The target is a putative LOV domain-containing protein from a land plant, or possibly one domain of it.

Target sequence: MENSRIGAGGGGVAETRCKEIAESAVAGVVCSSLMLSLTHIQQSFVLADPKLPDIPIVHASKVFCEITGYSQEEVIGRNCRFLQGPDTDPEAVQKIRESIAGERACTVRILNYRKDKTSFWNHLHLSPVRSATGEVAFYVGVQLAMDVVDSAGDENVGMTPYMKQLGAVGAVKVAVRSLQGSGLRRSFKKNSEE

Starting design, a 79-residue minibinder: SEEFEKLRKELESILKQFGELGDFLKKFLEKKKKKDDDDDDDDDDDLEEDWWYFVQQFFRLDAKFIVWLRKVRKVAAQQ

This is the structural model for those sequences.
Amino acid sequence: MENSRIGAGGGGVAETRCKEIAESAVAGVVCSSLMLSLTHIQQSFVLADPKLPDIPIVHASKVFCEITGYSQEEVIGRNCRFLQGPDTDPEAVQKIRESIAGERACTVRILNYRKDKTSFWNHLHLSPVRSATGEVAFYVGVQLAMDVVDSAGDENVGMTPYMKQLGAVGAVKVAVRSLQGSGLRRSFKKNSEE
Amino acid sequence: SEEFEKLRKELESILKQFGELGDFLKKFLEKKKKKDDDDDDDDDDDLEEDWWYFVQQFFRLDAKFIVWLRKVRKVAAQQ
Repeated sequence: MENSRIGAGGGGVAETRCKEIAESAVAGVVCSSLMLSLTHIQQSFVLADPKLPDIPIVHASKVFCEITGYSQEEVIGRNCRFLQGPDTDPEAVQKIRESIAGERACTVRILNYRKDKTSFWNHLHLSPVRSATGEVAFYVGVQLAMDVVDSAGDENVGMTPYMKQLGAVGAVKVAVRSLQGSGLRRSFKKNSEE
Repeated sequence: SEEFEKLRKELESILKQFGELGDFLKKFLEKKKKKDDDDDDDDDDDLEEDWWYFVQQFFRLDAKFIVWLRKVRKVAAQQ
């Protein structure tokens, strides 16, 4: 039924997915609003799903793809460890593993590699995104490529790169939680985000 | 080819699951409208759980579709 309408081309994949969910116009608006809210976050981040085997990336921001040189299609379905390489410090990797096992946030400086094999220092903040039941629904990872940060400096902008990083974590949490407008969000009594 | 036939069946399964998720979302939105009208706050946790279920399934299915696209390209490149 839908097979012939999807076509072979790569363009319009997000619209195709929204169309398949959006048999009604209202459902289509909700799905598009979720994706739009995430695309407005101008920071490098990924969402990973801890309920899938090996905690794969299920969403990657445009900035993440620009910094790493990988396309979304190349990273979706893979665990972020593919960014590691020969000089990556095992202690940094271990800190990430421990934080995931303990369902806790961490900040770690870790050496990562772009698709073109150049390295960059990633000031990574990893944080659980918890559902209403307190279970971890996603992990959000926000990356600062330190090569870029060191050359830019902290000037009259009013926010440091590290404050923007934590703001991006909050923005992702809000985007995931609040796509239905104000009603359901305002009735939440739990103040369990971070 | 049998590879493409297997991939076509996988796509059909993915699209069916998107359809089911769309039905779930539609019922969720109807339930939310009803509770807003009745001014009953006791069931807000149930709506919140349903919303998180939808969000998690949406990203799961989206990732499956992206992986499926990658498989198709790989098979096509082997021609």

The site on the target combines nonpolar helix residues (V30, L34, M35), strand residues (V58, A137, F138) and an acidic edge (E73, E74). All structures and outcomes here are computed rather than measured, so they may be mistaken. Each variant is made from the best design so far, called the working design, and substitutions always refer to the binder.

## Variant 1

Q: Binder Q56 rests against target A137 and F138. What does Q56F do?

A: It is expected to reduce affinity and is dropped. No reliable complex emerges, but a rigid ring may be too bulky here.

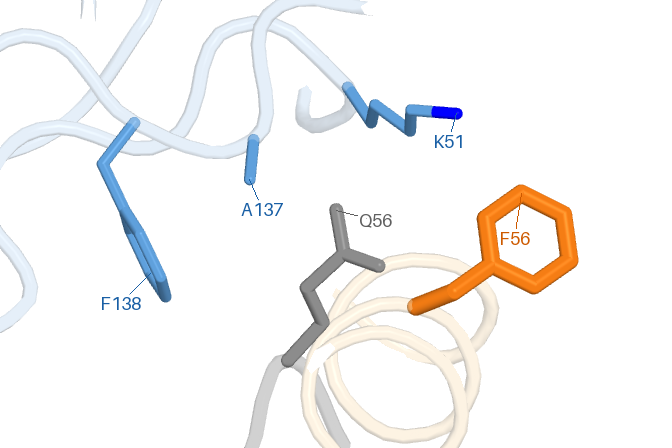
Q56F is overlaid on the earlier pose near target K51, A137 and F138, with the old side chain gray, the new orange and target residues blue. In every panel, a dashed line is a polar contact in that particular model; the text counts only contacts that most of the models share.

## Variant 2

Q: Binder F18 touches target R17 and I21, while binder F54 grazes target V30 and C31. How does F18Q/F54I fare?

A: It scores below the working design and is set aside. Its placement is uncertain, though losing either ring could cost nonpolar contact.

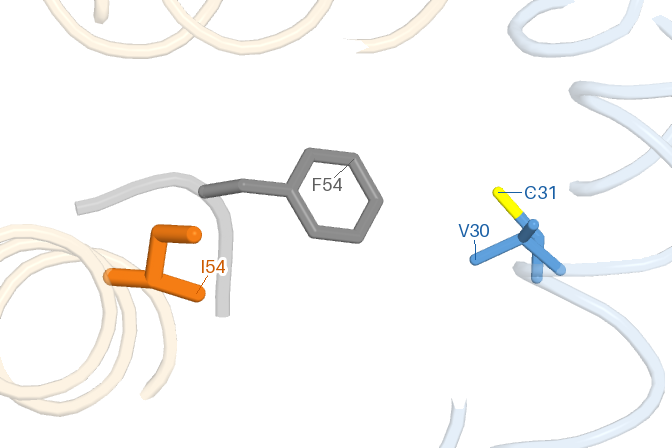
F54I is overlaid on the earlier pose beside target V30 and C31.

## Variant 3

Q: Binder E12 and D44 make no lasting target contact. What follows from E12H/D44T?

A: Predicted affinity falls, so neither is kept. The binder has no dependable placement, and the earlier contacts do not explain why.

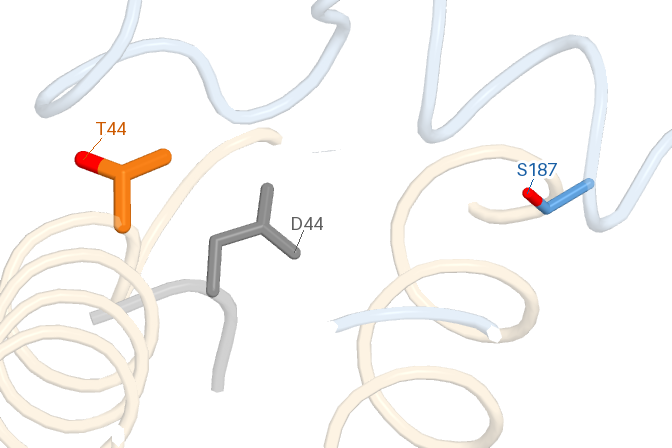
D44T is shown with target S187.

## Variant 4

Q: Binder W52 nestles among target V129, R130, S131, A137, F138, V176 and R177. What about W52Y?

A: The substitution is expected to reduce affinity, and tryptophan stays. The new contacts are unresolved, but tyrosine's smaller ring and polar hydroxyl may suit the pocket less well.

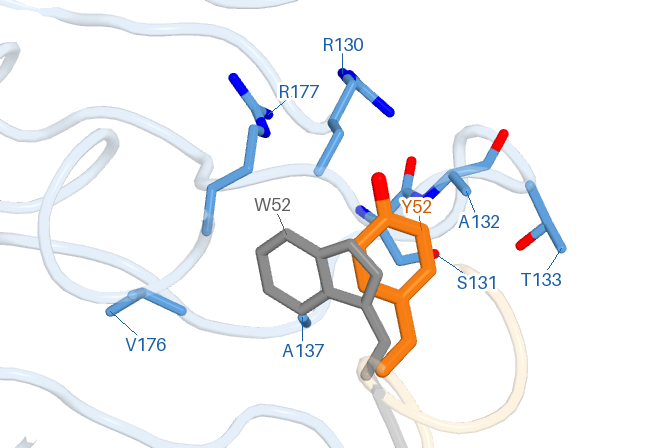
W52Y is overlaid on the earlier pose among target R130, S131, A137, V176 and R177.

## Variant 5

Q: Binder L25 touches target A27 and V30, and binder W52 occupies the pocket just described. How does L25F/W52V compare?

A: It scores below the working design and is discarded. No clear binding mode appears. Valine probably underfills the pocket, though L25F may contribute.

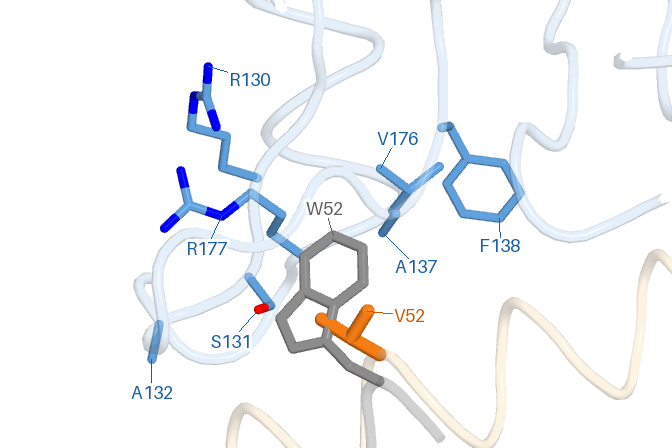
W52V is shown among target S131, A137, F138, V176 and R177.

## Variant 6

Q: Binder V55 contacts target F138, and binder R73 forms a salt bridge with target E73. What does V55D/R73H do?

A: The pair is expected to reduce affinity and is dropped. The geometry is uncertain, but burying a charge beside a phenyl ring or losing the salt bridge could be costly.

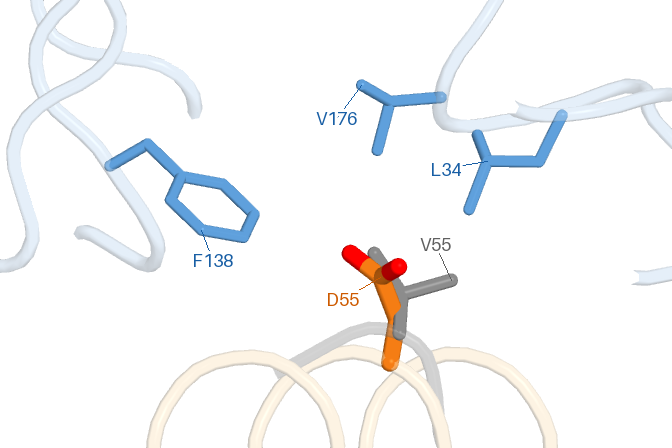
V55D is overlaid on the earlier pose near target L34, F138 and V176.

## Variant 7

Q: Binder D62 forms a salt bridge with target R17. What happens when D62K reverses its charge?

A: This is expected to enhance affinity greatly, and the variant becomes the working design. K62 hydrogen-bonds to the backbone of target V58, and binder R73 now also presses against target E73. Despite its salt bridge, aspartate may have been poorly suited to a spot near the target's acidic edge.

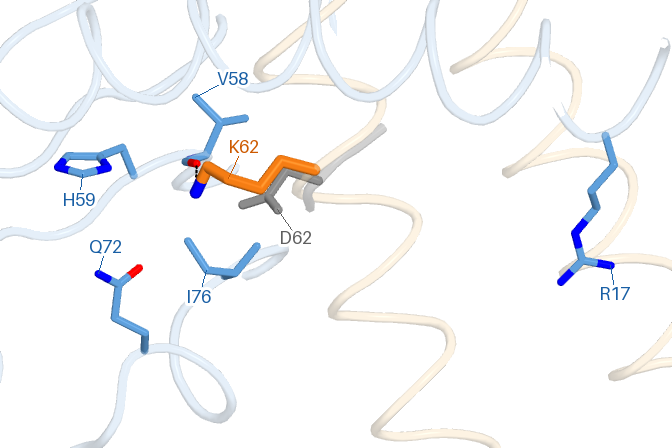
D62K is shown with target R17, V58, H59, Q72 and I76.

## Variant 8

Q: Binder W52 sits in its pocket, now also touching target A132, and binder A63 meets target V58. How does W52Y/A63G fare?

A: It scores far below the working design and is not kept. No trustworthy pose results. W52Y was already unfavorable alone, and glycine may additionally loosen the helix.

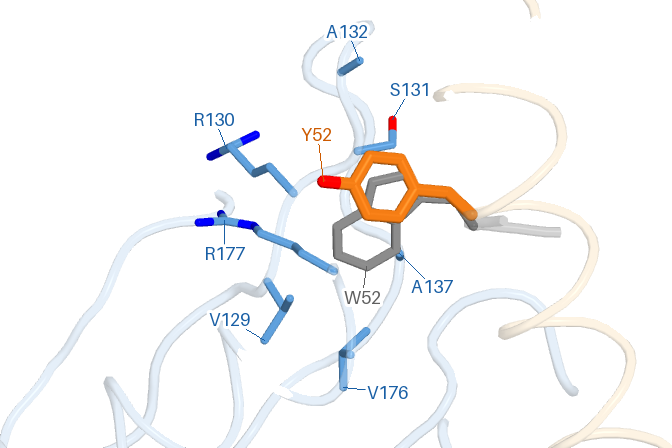
W52Y is shown among target V129, S131, A137, V176 and R177.

## Variant 9

Q: Binder L29 touches target L184, and binder K62 bonds to the backbone of target V58. What comes of L29I/K62L?

A: Predicted affinity hardly changes, so the working design stands. L62 has no steady partner, I29 meets target V26, and binder K26 gains a hydrogen bond to target S24. Unless these contacts compensate, D62K probably owed more to removing aspartate than to adding lysine.

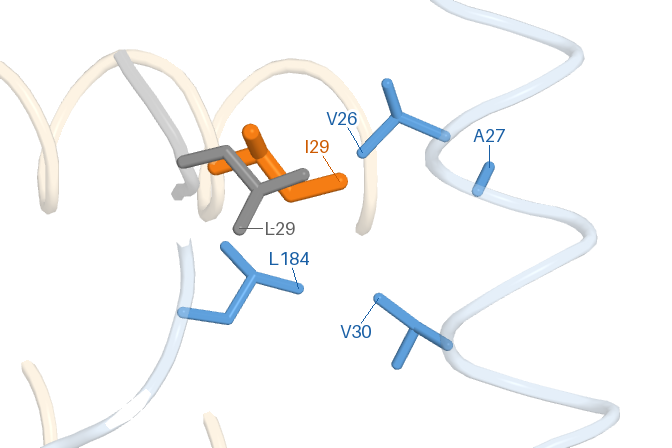
L29I is shown with target V26, A27, V30 and L184.

## Variant 10

Q: Binder K35 has no consistent target contact. What does K35V do?

A: It scores level with the working design and is not adopted. Valine is likewise unengaged, which probably explains the tie, although contacts shift elsewhere, including a new salt bridge from binder E48 to target R177.

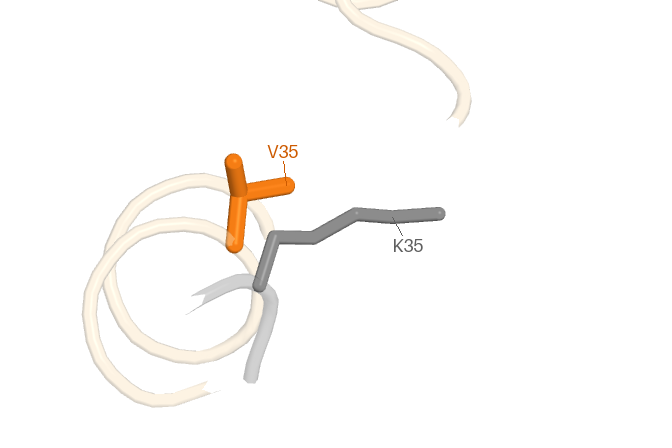
K35V is shown with no target residue close enough to draw.

## Variant 11

Q: Binder E49 touches target T133, and binder I66 lies against target E73 and I76. What about E49R/I66K?

A: It is expected to reduce affinity sharply and is discarded. R49 has no stable contact, K66 retains only target I76, and binder R73 loses its packing against target E73. Thinner packing may be responsible, but neither substitution is isolated.

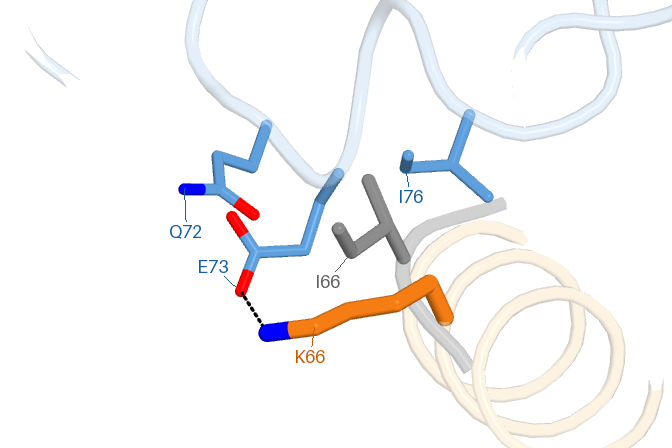
I66K is shown with target Q72, E73 and I76.

## Variant 12

Q: Binder K32 touches target L184, and binder W52 fills its pocket. How does K32Y/W52M compare?

A: It scores about the same, leaving the working design in place. M52 keeps target S131, A137, F138, V176 and R177, while Y32 reaches target L179 and F188. Binder E49 gains hydrogen bonds to target S131 and A132. Flexible methionine may adapt where tyrosine and valine cannot, or the added contacts may offset a loss.

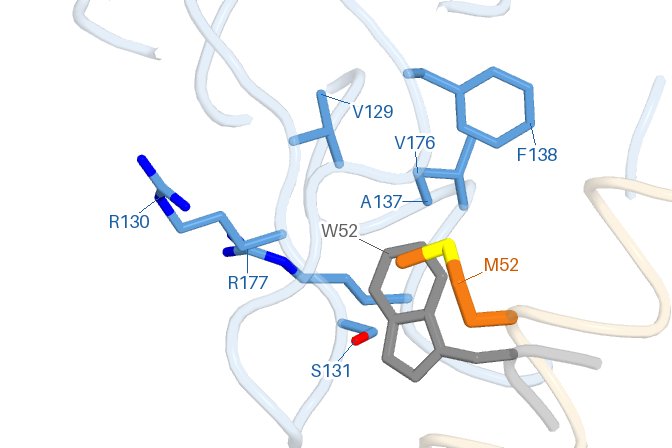
W52M is shown among target S131, A137, F138, V176 and R177.

## Variant 13

Q: Binder F58 contacts target C31, L34 and M35, and binder F59 contacts target L34, L38, V58, H59 and F138. What does F58L/F59R do?

A: A large drop in affinity is predicted, and both phenylalanines stay. The complex cannot be modelled reliably. A charge in this greasy patch is a plausible cause, and the smaller leucine may add to it.

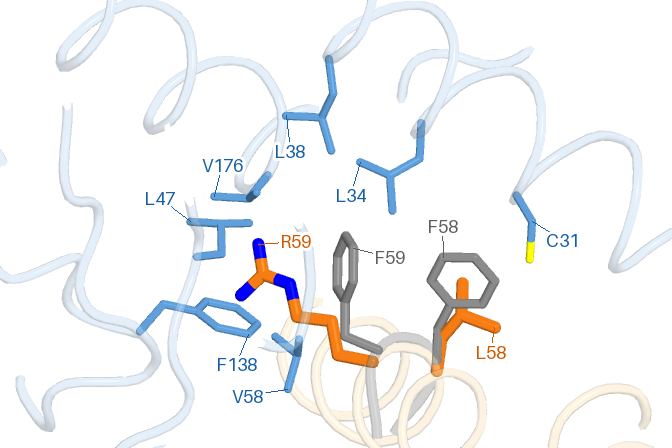
F58L/F59R is overlaid on the earlier pose near target C31, L34, L38, V58 and F138.

## Variant 14

Q: Binder Q56 touches target A137 and F138, and binder K62 bonds to the backbone of target V58. How does Q56I/K62R fare?

A: It scores above the working design and replaces it. I56 keeps the same partners, while R62 lies against target M35 and hydrogen-bonds to target Q72. Isoleucine may match the nonpolar surface without phenylalanine's bulk, and arginine reaches farther than lysine. Either or both could supply the gain.

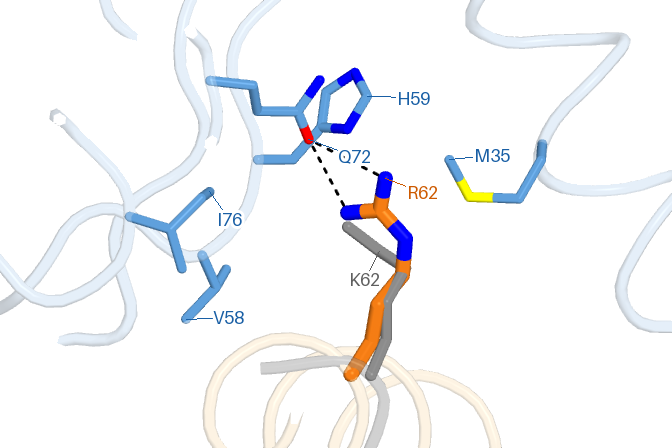
K62R is shown with target M35, V58, H59, Q72 and I76.

## Variant 15

Q: Binder R70 hydrogen-bonds to the backbone of target E73 and I76. What follows from R70Y?

A: Expected affinity is about unchanged, and arginine stays. Y70 only brushes target E73 and E74, and binder R62 loses its bond to target Q72. These polar contacts may therefore contribute little.

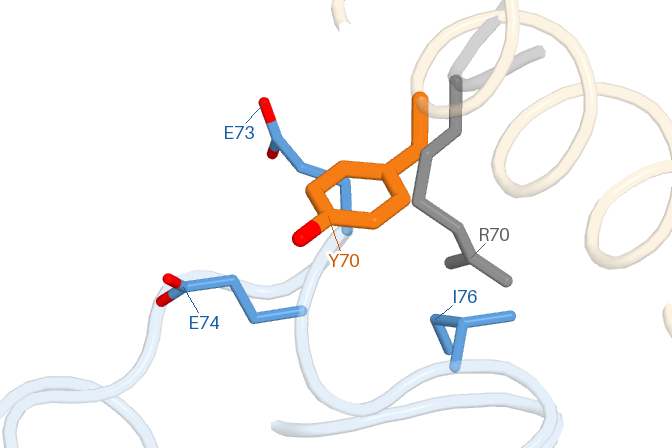
R70Y is shown with target E73, E74 and I76.

## Variant 16

Q: Binder G22 has no regular partner, while binder K26 forms a salt bridge with target E23. What does G22A/K26A do?

A: It roughly ties with the working design and is not carried forward. Both alanines touch target E23, the salt bridge disappears, and binder D23 lies near that like-charged glutamate. Alanine's preference for helices might balance the poorer charge pairing.

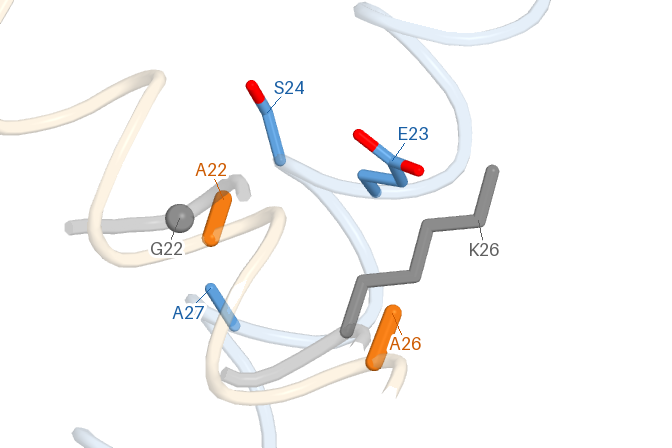
G22A/K26A is shown with target E23, S24 and A27.

## Variant 17

Q: Binder K33 makes no steady contact, and binder R73 pairs with target E73. What about K33Y/R73Y?

A: Little change in affinity is expected, so the working design remains. Y33 skims target L179, and Y73 has no lasting partner, suggesting that the salt bridge is dispensable.

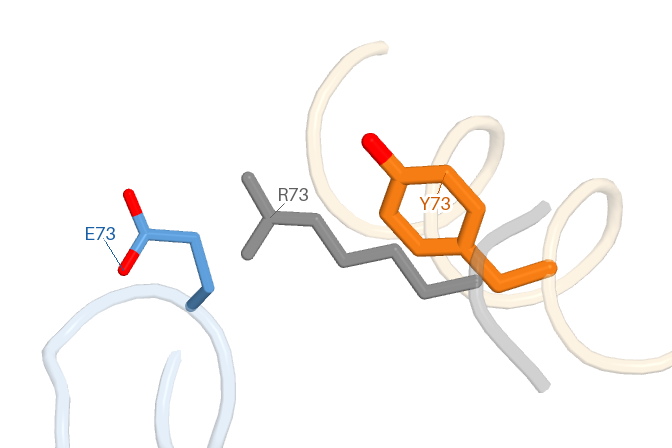
R73Y is shown with target E73.

## Variant 18

Q: Binder D23 has no persistent target contact. How does D23K compare?

A: It scores on a par with the working design and is not adopted. Lysine also finds no partner, so the charge here probably matters little.

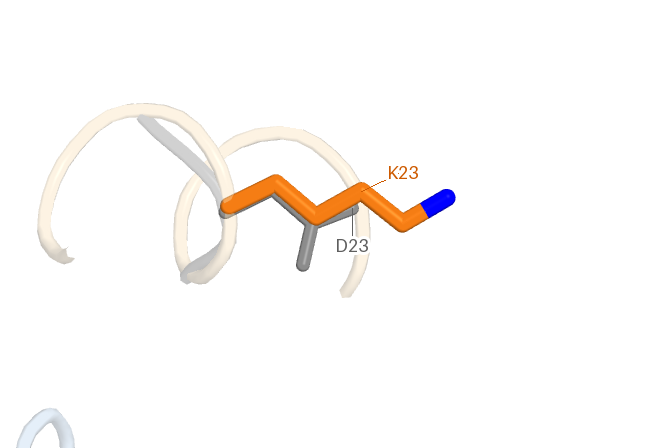
D23K is shown with the old binder overlaid on the new pose and no target residue close enough to draw.

## What the target wants

The best design carries Q56I/D62R relative to the start and scores far above it.

Its sequence: SEEFEKLRKELESILKQFGELGDFLKKFLEKKKKKDDDDDDDDDDDLEEDWWYFVIQFFRLRAKFIVWLRKVRKVAAQQ

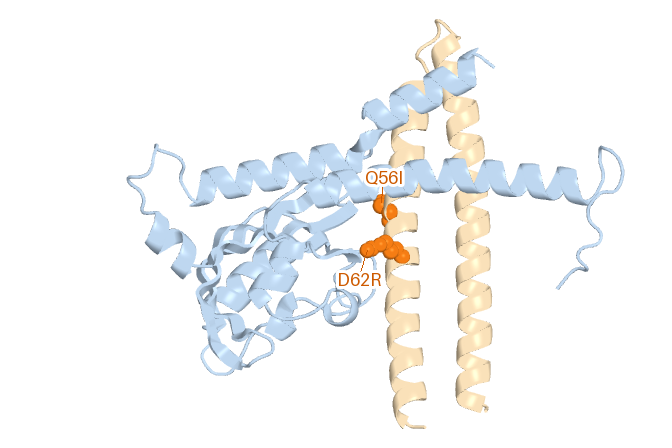
The final complex shows the target in pale blue and the binder in pale orange, with side chains that differ from the start as orange spheres.

The predictions favor a nonpolar face on the binder's second helix. Binder W52 fills the pocket around target A137, F138 and V176, while binder V55, F58 and F59 cover the patch formed by target L34, M35 and F138. Binder W51, never varied, adds contact with target V30 and L179. At binder position 52, methionine is the only replacement tried that holds level, and it does so alongside K32Y.

The clearest predicted gain comes from replacing aspartate at binder position 62. Lysine is favored, leucine appears tolerated, and arginine together with isoleucine at 56 does best. Binder E49 and I66 are best retained, since changing them together is costly, whereas binder positions 23, 26, 33, 35, 70 and 73 appear more permissive.

The predictions argue against an acid at binder position 62, phenylalanine at 56 and tyrosine at 52. On the weaker evidence of paired substitutions, they also disfavor valine at 52 and charged side chains at 55 or 59.